User: The target is a lipocalin-like domain-containing protein from Bacteroidota: MKTLTNLLFLMLITLSLSCSKNDSLANRENTNNNSTNVENSNNTNYDTLCTFQSIVLDTSDLVSINKTSIIYNWKLIAYADLSDCSFITEPKDIEKSVEINFKDSENVSGHTLGNTFEGKYLIQNDSIQFIDLLITLVKEPEWGEKFTYAIYNSDLVTIKNDTLIIYYSQSKKAMIFSKQ

The starting design is a 74-residue minibinder: MLYGMRFSSLEALISFVSDLAEEMGLDAKMRQVKAPEPNGDQEFLVELSKGDSSLYMHWEKKDGKAYLLKAYPE

Predicted starting complex, target first:
Amino acid sequence: MKTLTNLLFLMLITLSLSCSKNDSLANRENTNNNSTNVENSNNTNYDTLCTFQSIVLDTSDLVSINKTSIIYNWKLIAYADLSDCSFITEPKDIEKSVEINFKDSENVSGHTLGNTFEGKYLIQNDSIQFIDLLITLVKEPEWGEKFTYAIYNSDLVTIKNDTLIIYYSQSKKAMIFSKQ
Amino acid sequence: MLYGMRFSSLEALISFVSDLAEEMGLDAKMRQVKAPEPNGDQEFLVELSKGDSSLYMHWEKKDGKAYLLKAYPE
Repeated sequence: MKTLTNLLFLMLITLSLSCSKNDSLANRENTNNNSTNVENSNNTNYDTLCTFQSIVLDTSDLVSINKTSIIYNWKLIAYADLSDCSFITEPKDIEKSVEINFKDSENVSGHTLGNTFEGKYLIQNDSIQFIDLLITLVKEPEWGEKFTYAIYNSDLVTIKNDTLIIYYSQSKKAMIFSKQ
Repeated sequence: MLYGMRFSSLEALISFVSDLAEEMGLDAKMRQVKAPEPNGDQEFLVELSKGDSSLYMHWEKKDGKAYLLKAYPE
């Protein structure tokens, strides 16, 4: 088809010119902290984070989870950076949520603010791997976009009461979910 | 032409793909090609499509950065 060939050609020229002239390494940090100032307005989520702060920060004592305990629908309530004990909580003004549904012992699906995903997962002791995880890439706010990066880099998992914690980026960061 | 295309992070690649798809009216999807290596290295397939036409791009995440390996139409 001429349309695909033209699209491919135009895209390749545009990408080549953009990347060659503008080293993207220099323009990679966009400190999008839209949710940084919202923590004080999310008292319920803050209480949940405070309850698990010490557990999320220490991965040395993780134990095997009961695999059936994860089979539920979970809503993302925070991103954590374990290196400095910082948290980013769910923005107040979003109309949709980020949710992950572990459908059974091997299948997972869900959505972000603007995207959907589906695939398989495997849990071995405290490790989690996502397998064949397909995610759509519609443009969306940082709260949802960060999930896509985070979920592809997941490595450890734990569940404490009604809180699911999925660690990512070599267990240096975490996603914190509450049961739906 | 595509050789040397790179991004400082996987997040930067994701943002670029989503922006491009919105700008050009394309559907975009991302998929794992294989399980991540123990050191965090990964390979992804990005599909951009419109109607029955698709462009596939293979991306490598290595040392935290994303590099374009190859691209081809369907």

Where does it sit?

Reply: Every structure and outcome here is a computational prediction, and none comes from an assay. The binder's helix lies against target L137, K139, E145, T148 and Y149, and its second strand pairs with the backbone of target I135 and L137. Other binder residues meet target Y152, N153 and the hydrophobic N-terminal helix.

User: What does E to M at position 22 do?

Reply: Binder E22 rests against target K139. The mutation is predicted to be neutral, so the starting sequence remains the working design. M22 still meets K139, suggesting that either long side chain serves here. The binder shifts, and its M5 leaves target L15.

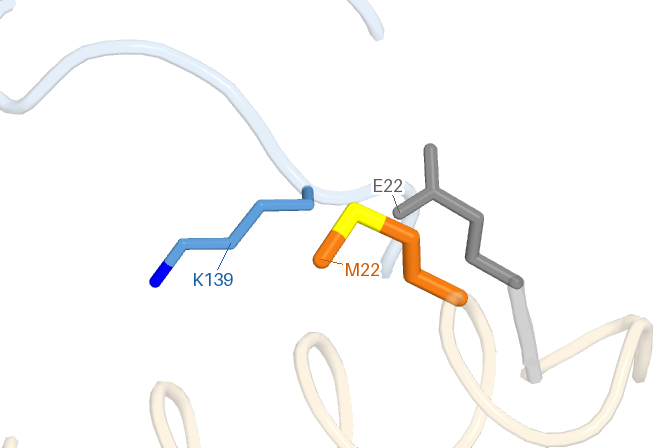
E to M at position 22 beside target K139, with the old side chain gray, the new one orange and target residues blue. Here and below, any dashes link polar atoms that lie close in one sampled model; only those that persist from model to model count as bonds in the text.

User: What about F to M at position 16 with F to D at position 44?

Reply: Binder F16 touches target L15, and F44 touches target Y152. This trial scores far below the working design. No reliable binding arrangement emerges, so the new contacts are unknown. Losing aromatic packing and placing a charge beside Y152 are both plausible costs.

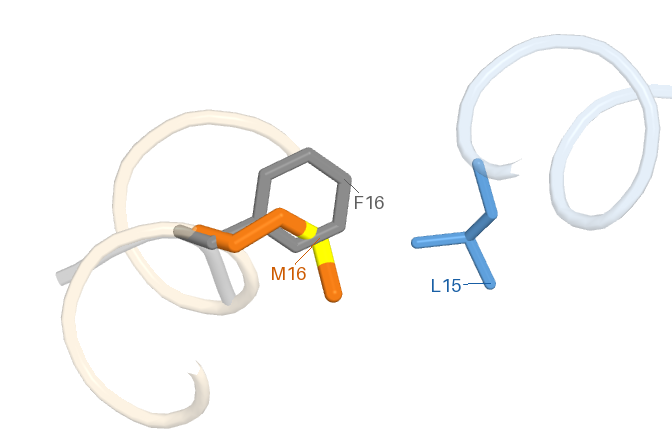
F to M at position 16, with target L15.

User: And I to S at position 14 with K to W at position 65?

Reply: Binder I14 nestles among target E145, T148 and Y149, while K65 has no stable partner. The pair is predicted to bind far worse. S14 hydrogen-bonds to Y149, W65 grazes target A26, and binder V17 and E22 lose their packing. A small polar residue probably cannot replace isoleucine's bulk, though the mutations are not separated.

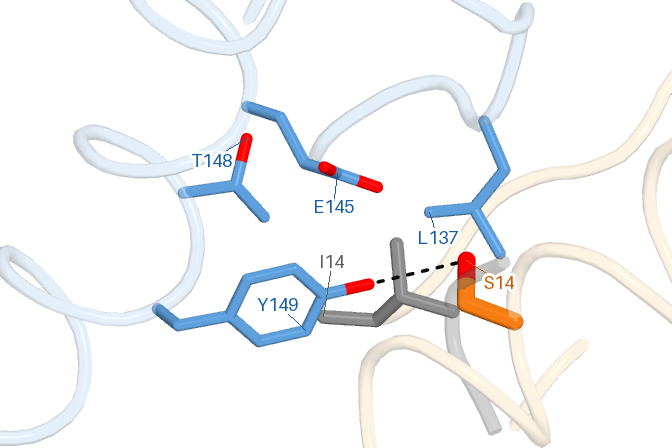
I to S at position 14, among target L137, E145, T148 and Y149.

User: How do Q to L at position 42 and K to L at position 61 fare?

Reply: Binder Q42 hydrogen-bonds to the backbone of target Y152, and K61 to target N153. The combination is predicted to be strongly deleterious. L42 leans on Y152, L61 hardly reaches N153, and binder F44 loses Y152. Leucine side chains cannot form hydrogen bonds, which likely explains the drop.

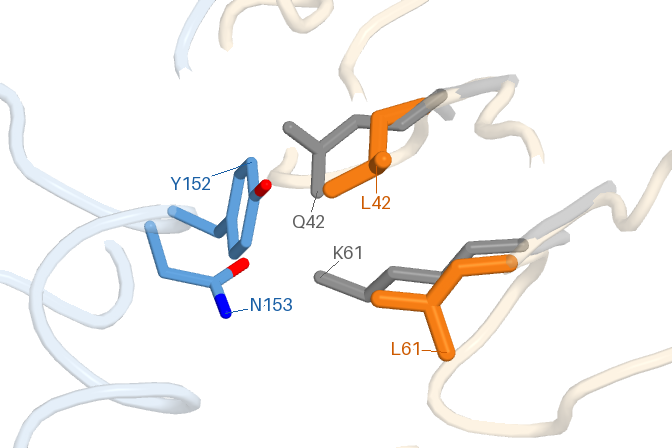
Q to L at position 42 and K to L at position 61, with target Y152 and N153.

User: What about M to S at position 30 with K to A at position 61?

Reply: Binder M30 lies against target L137 and Y152, its backbone bonding to target I135 and Y152. K61 bonds to target N153. The variant scores far below the working design and cannot be placed with confidence. Shortening these side chains may remove both a hydrophobic anchor and a polar one.

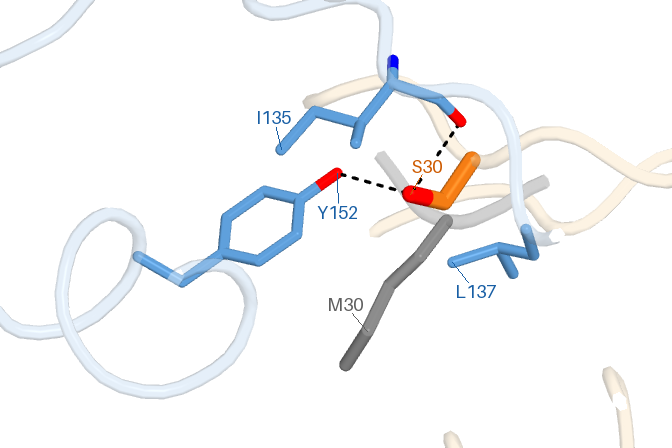
M to S at position 30, with target I135, L137 and Y152.

User: And E to S at position 11 with V to G at position 17?

Reply: Binder E11 touches target Y149, near the similarly charged target E142 and E145, and V17 covers target L137. This pair is predicted to bind worse. Both new residues only brush those packing partners, although binder S15 gains a hydrogen bond to E145 and S18 meets L137. Lost packing, or glycine loosening the helix, may outweigh any relief from repulsion.

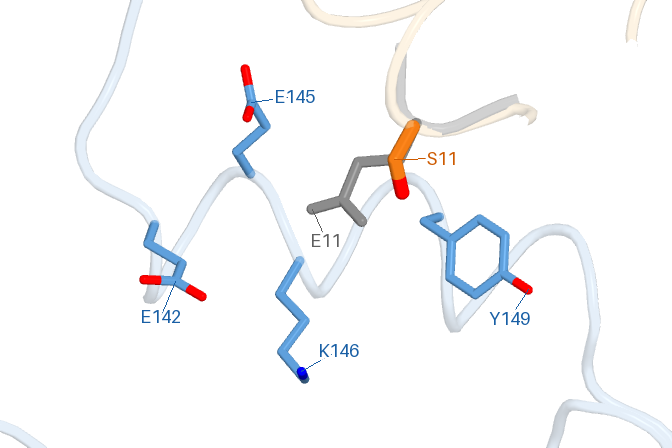
E to S at position 11, with target E142, E145, K146 and Y149.

User: What comes of M to N at position 5 and K to V at position 29?

Reply: Binder M5 contacts target L15, and K29 contacts target L134. The trial scores about level with the working design, which stays unchanged. The binder shifts, N5 has no lasting contact, and V29 spans target L134 and T136. Valine suits a strand, so a gain there might offset a loss at position 5.

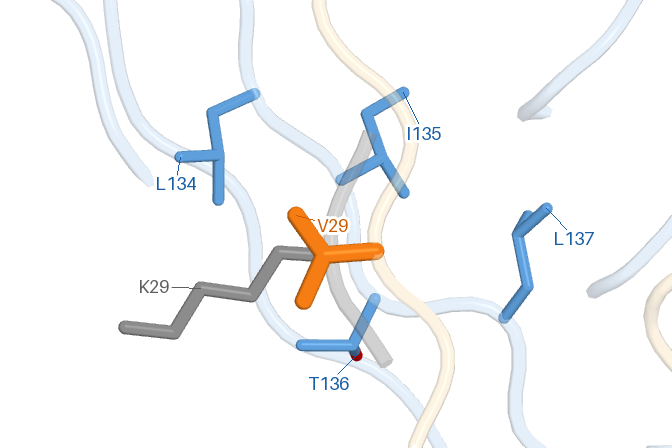
K to V at position 29, along target L134 to L137.

User: What about S to R at position 15?

Reply: Binder S15 only grazes target E145. The mutation is predicted to be beneficial and enters the working design. R15 lies along E145 and forms a salt bridge with it, while the binder shifts and its M5 leaves target L15. Arginine's reach and positive charge probably suit this acidic spot.

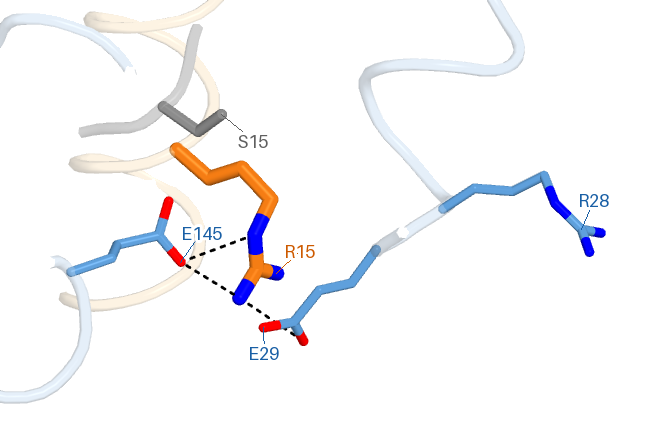
S to R at position 15, with target R28, E29 and E145.

User: And A to E at position 12 with P to L at position 36?

Reply: Neither binder residue has a steady target partner. Together the mutations score above the working design and are carried forward. L36 settles against target N153, and E12 brushes target N22. As the binder shifts, its M5 regains target L15 and A35 meets target Q129. The added packing may explain the gain, but neither mutation is tested alone.

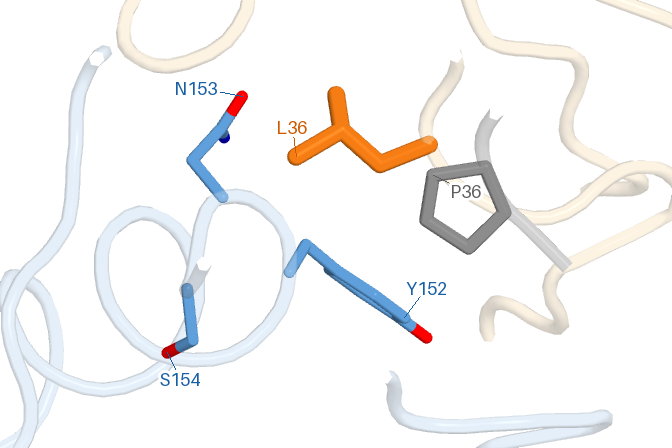
P to L at position 36, with target Y152, N153 and S154.

User: How about E to N at position 22 with R to W at position 31?

Reply: Binder E22 now forms a salt bridge with target K139, and R31 rests on target L134. The variant is predicted to bind far worse. Both replacements touch the same partners, but the salt bridge disappears and binder K29, A35 and L36 lose their packing. The missing charge, disruption by the bulky tryptophan, or both could be responsible.

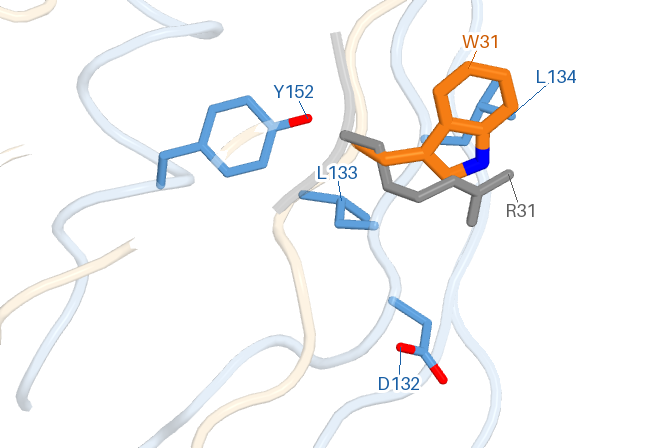
R to W at position 31, with target D132, L133, L134 and Y152.

User: What do K to Q at position 61 and P to E at position 73 do?

Reply: Binder K61 hydrogen-bonds to target N153, and P73 touches target T5. The pair is predicted to bind better and joins the working design. Q61 keeps the bond, while E73 skims target M1, L4 and T5. Binder Q42 now also bonds to N153, and S53 to the backbone of M1. This richer hydrogen bonding plausibly accounts for the joint gain.

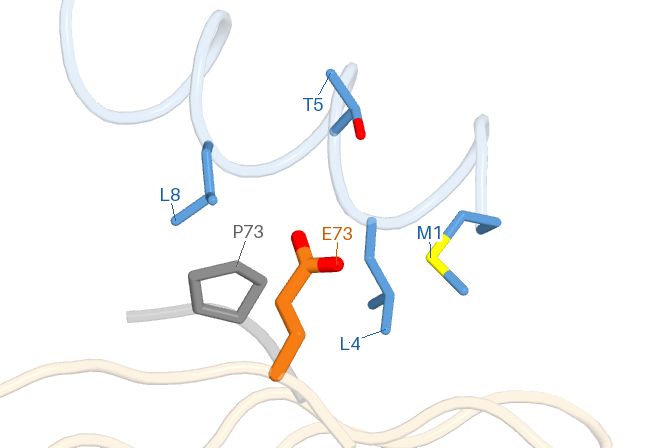
P to E at position 73, with target M1, L4, T5 and L8.

User: And S to D at position 53?

Reply: Binder S53 has that bond to target M1 and touches target L4. The mutation is predicted to be neutral and is not kept. D53 makes no persistent contact, suggesting that these interactions at the target's tip contribute little.

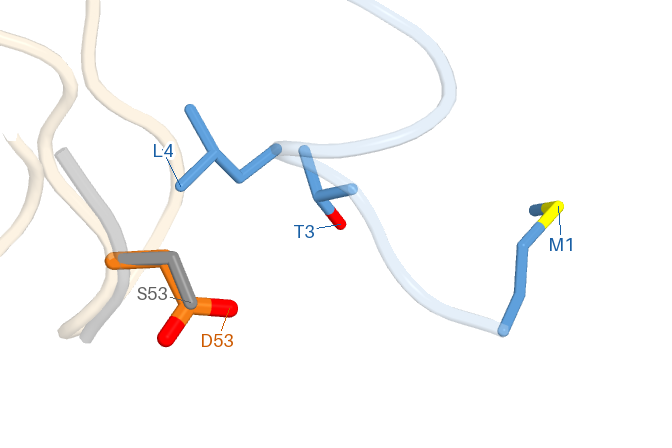
S to D at position 53, with target M1, T3 and L4.

User: What about L to I at position 20 with L to A at position 26?

Reply: Both binder leucines contact target L7, and L20 also meets target M11. The trial scores about the same, leaving the working design in place. I20 touches target M11 and T14, A26 falls out of contact, and binder Q32 gains packing against target L133. The contacts with L7 appear replaceable.

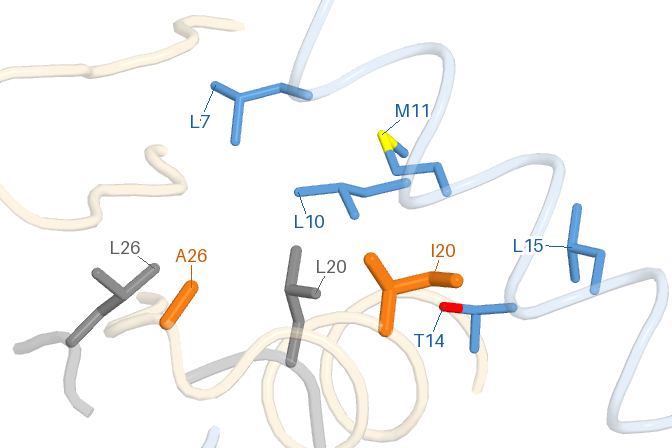
L to I at position 20 and L to A at position 26, with target L7, M11 and T14.

User: How do L to F at position 36 and L to G at position 48 fare?

Reply: Binder L36 lies against target N153, its backbone bonding to target Q129, while L48 skims target L4 and L7. The pair is predicted to be deleterious. F36 keeps the backbone bond but loses N153, binder A35 leaves Q129, and G48 only grazes L4. Poorer loop packing could be the cause, as could glycine destabilizing a strand.

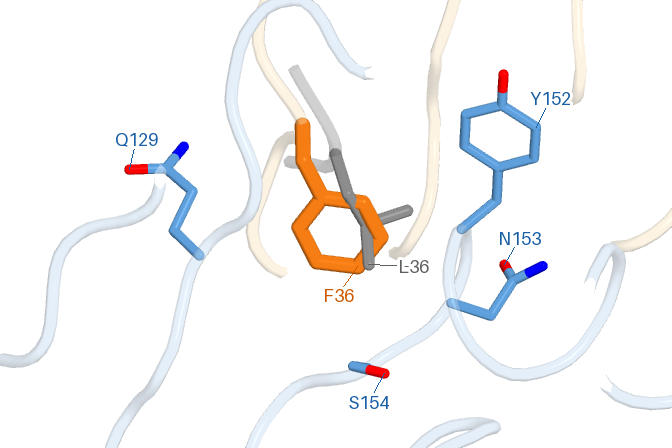
L to F at position 36, with target Q129, Y152, N153 and S154.

User: And E to D at position 11 with L to F at position 20?

Reply: Binder E11 touches target Y149, and L20 touches target L7 and M11. Predicted binding is essentially unchanged, so neither mutation is kept. D11 retains Y149, and F20 extends to target L10 and T14 as well. Position 20 seems to accept various hydrophobic shapes without rewarding extra size.

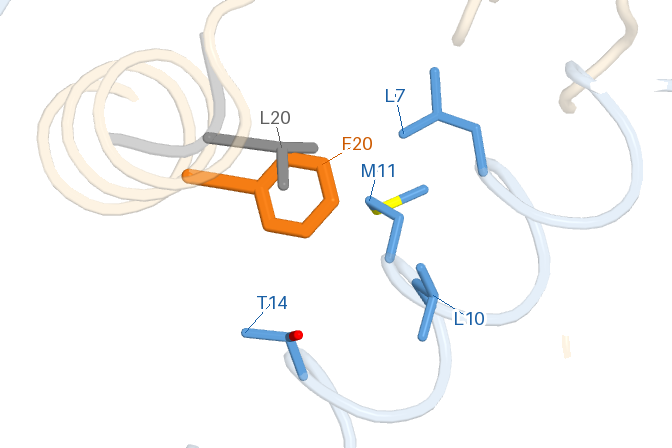
L to F at position 20, with target L7, L10, M11 and T14.

User: What about S to G at position 18 with K to W at position 65?

Reply: Binder S18 sits against target L137 and K139, and K65 has no regular contact. The variant scores level with the working design and is set aside. G18 hardly reaches those partners and W65 stays unengaged, while binder F16 meets target T14 and E73 bonds to the backbone of target L4. Tolerance of W65 here suggests that the earlier loss involving it stems mainly from replacing binder I14.

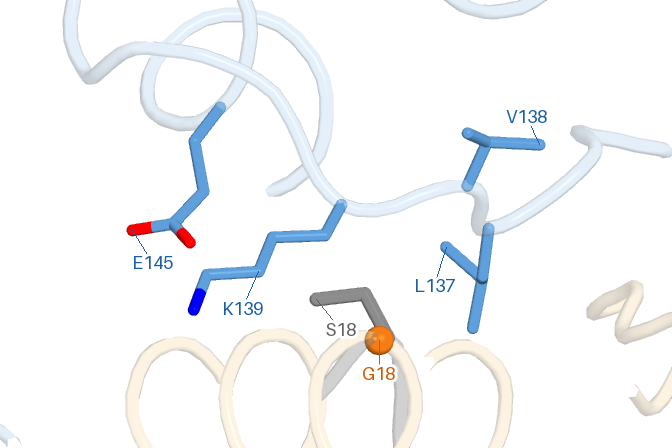
S to G at position 18, with target L137, V138, K139 and E145.

User: And L to F at position 55 with Q to N at position 61?

Reply: Binder L55 contacts target L8, and Q61 hydrogen-bonds to target N153. This trial scores below the working design. F55 adds contact with target T5, but N61 scarcely reaches N153, and binder Q42 also loses its bond there. Asparagine may be too short to sustain that network, although a cost from phenylalanine cannot be excluded.

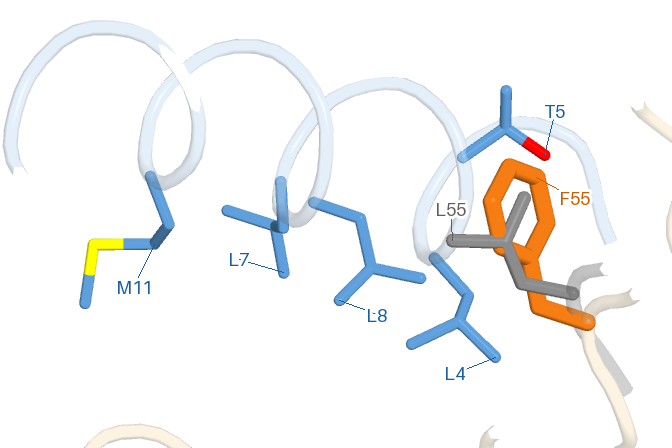
L to F at position 55, with target L4, T5, L7, L8 and M11.

User: Which design comes out best overall?

Reply: It carries A to E at position 12, S to R at position 15, P to L at position 36, K to Q at position 61 and P to E at position 73. It is predicted to bind far better than the start, with a confidently modelled interface: MLYGMRFSSLEELIRFVSDLAEEMGLDAKMRQVKALEPNGDQEFLVELSKGDSSLYMHWEQKDGKAYLLKAYEE

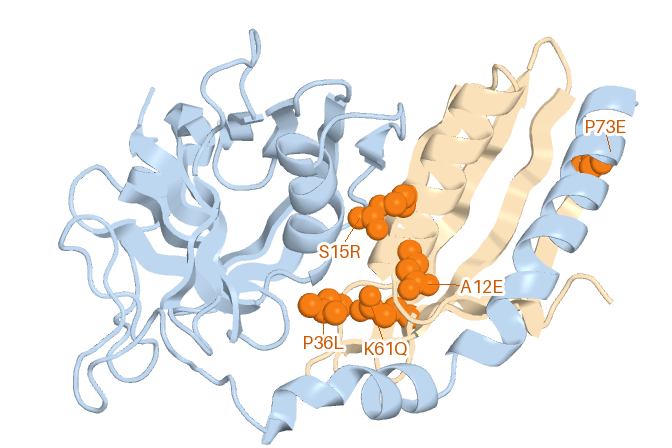
The final complex, with the target pale blue, the binder pale orange and side chains that differ from the start as orange spheres.

User: What does this target want from a binder?

Reply: On the binder's helix, the predictions favor arginine at position 15 facing target E145, the only gain traced to a single mutation. Paired mutations suggest keeping hydrophobic I14 against target T148 and Y149, and V17 against target L137. Acidic binder D19 and E22 complement target K139, though methionine at position 22 is neutral in the starting design.

Around target Y152 and N153, the predictions favor nonpolar binder M30, F44 and L36, alongside hydrogen-bonding side chains with enough reach at positions 42 and 61, such as glutamine. The binder's second strand holds its backbone pairing with target L133, I135 and L137.

The target's N-terminal helix appears more forgiving, accepting leucine, isoleucine or phenylalanine at binder position 20, though binder F16 may matter there. The predictions argue against swapping the central hydrophobic residues for small or charged ones, giving up the hydrogen bonds at N153, and adding aromatic bulk merely to touch more surface.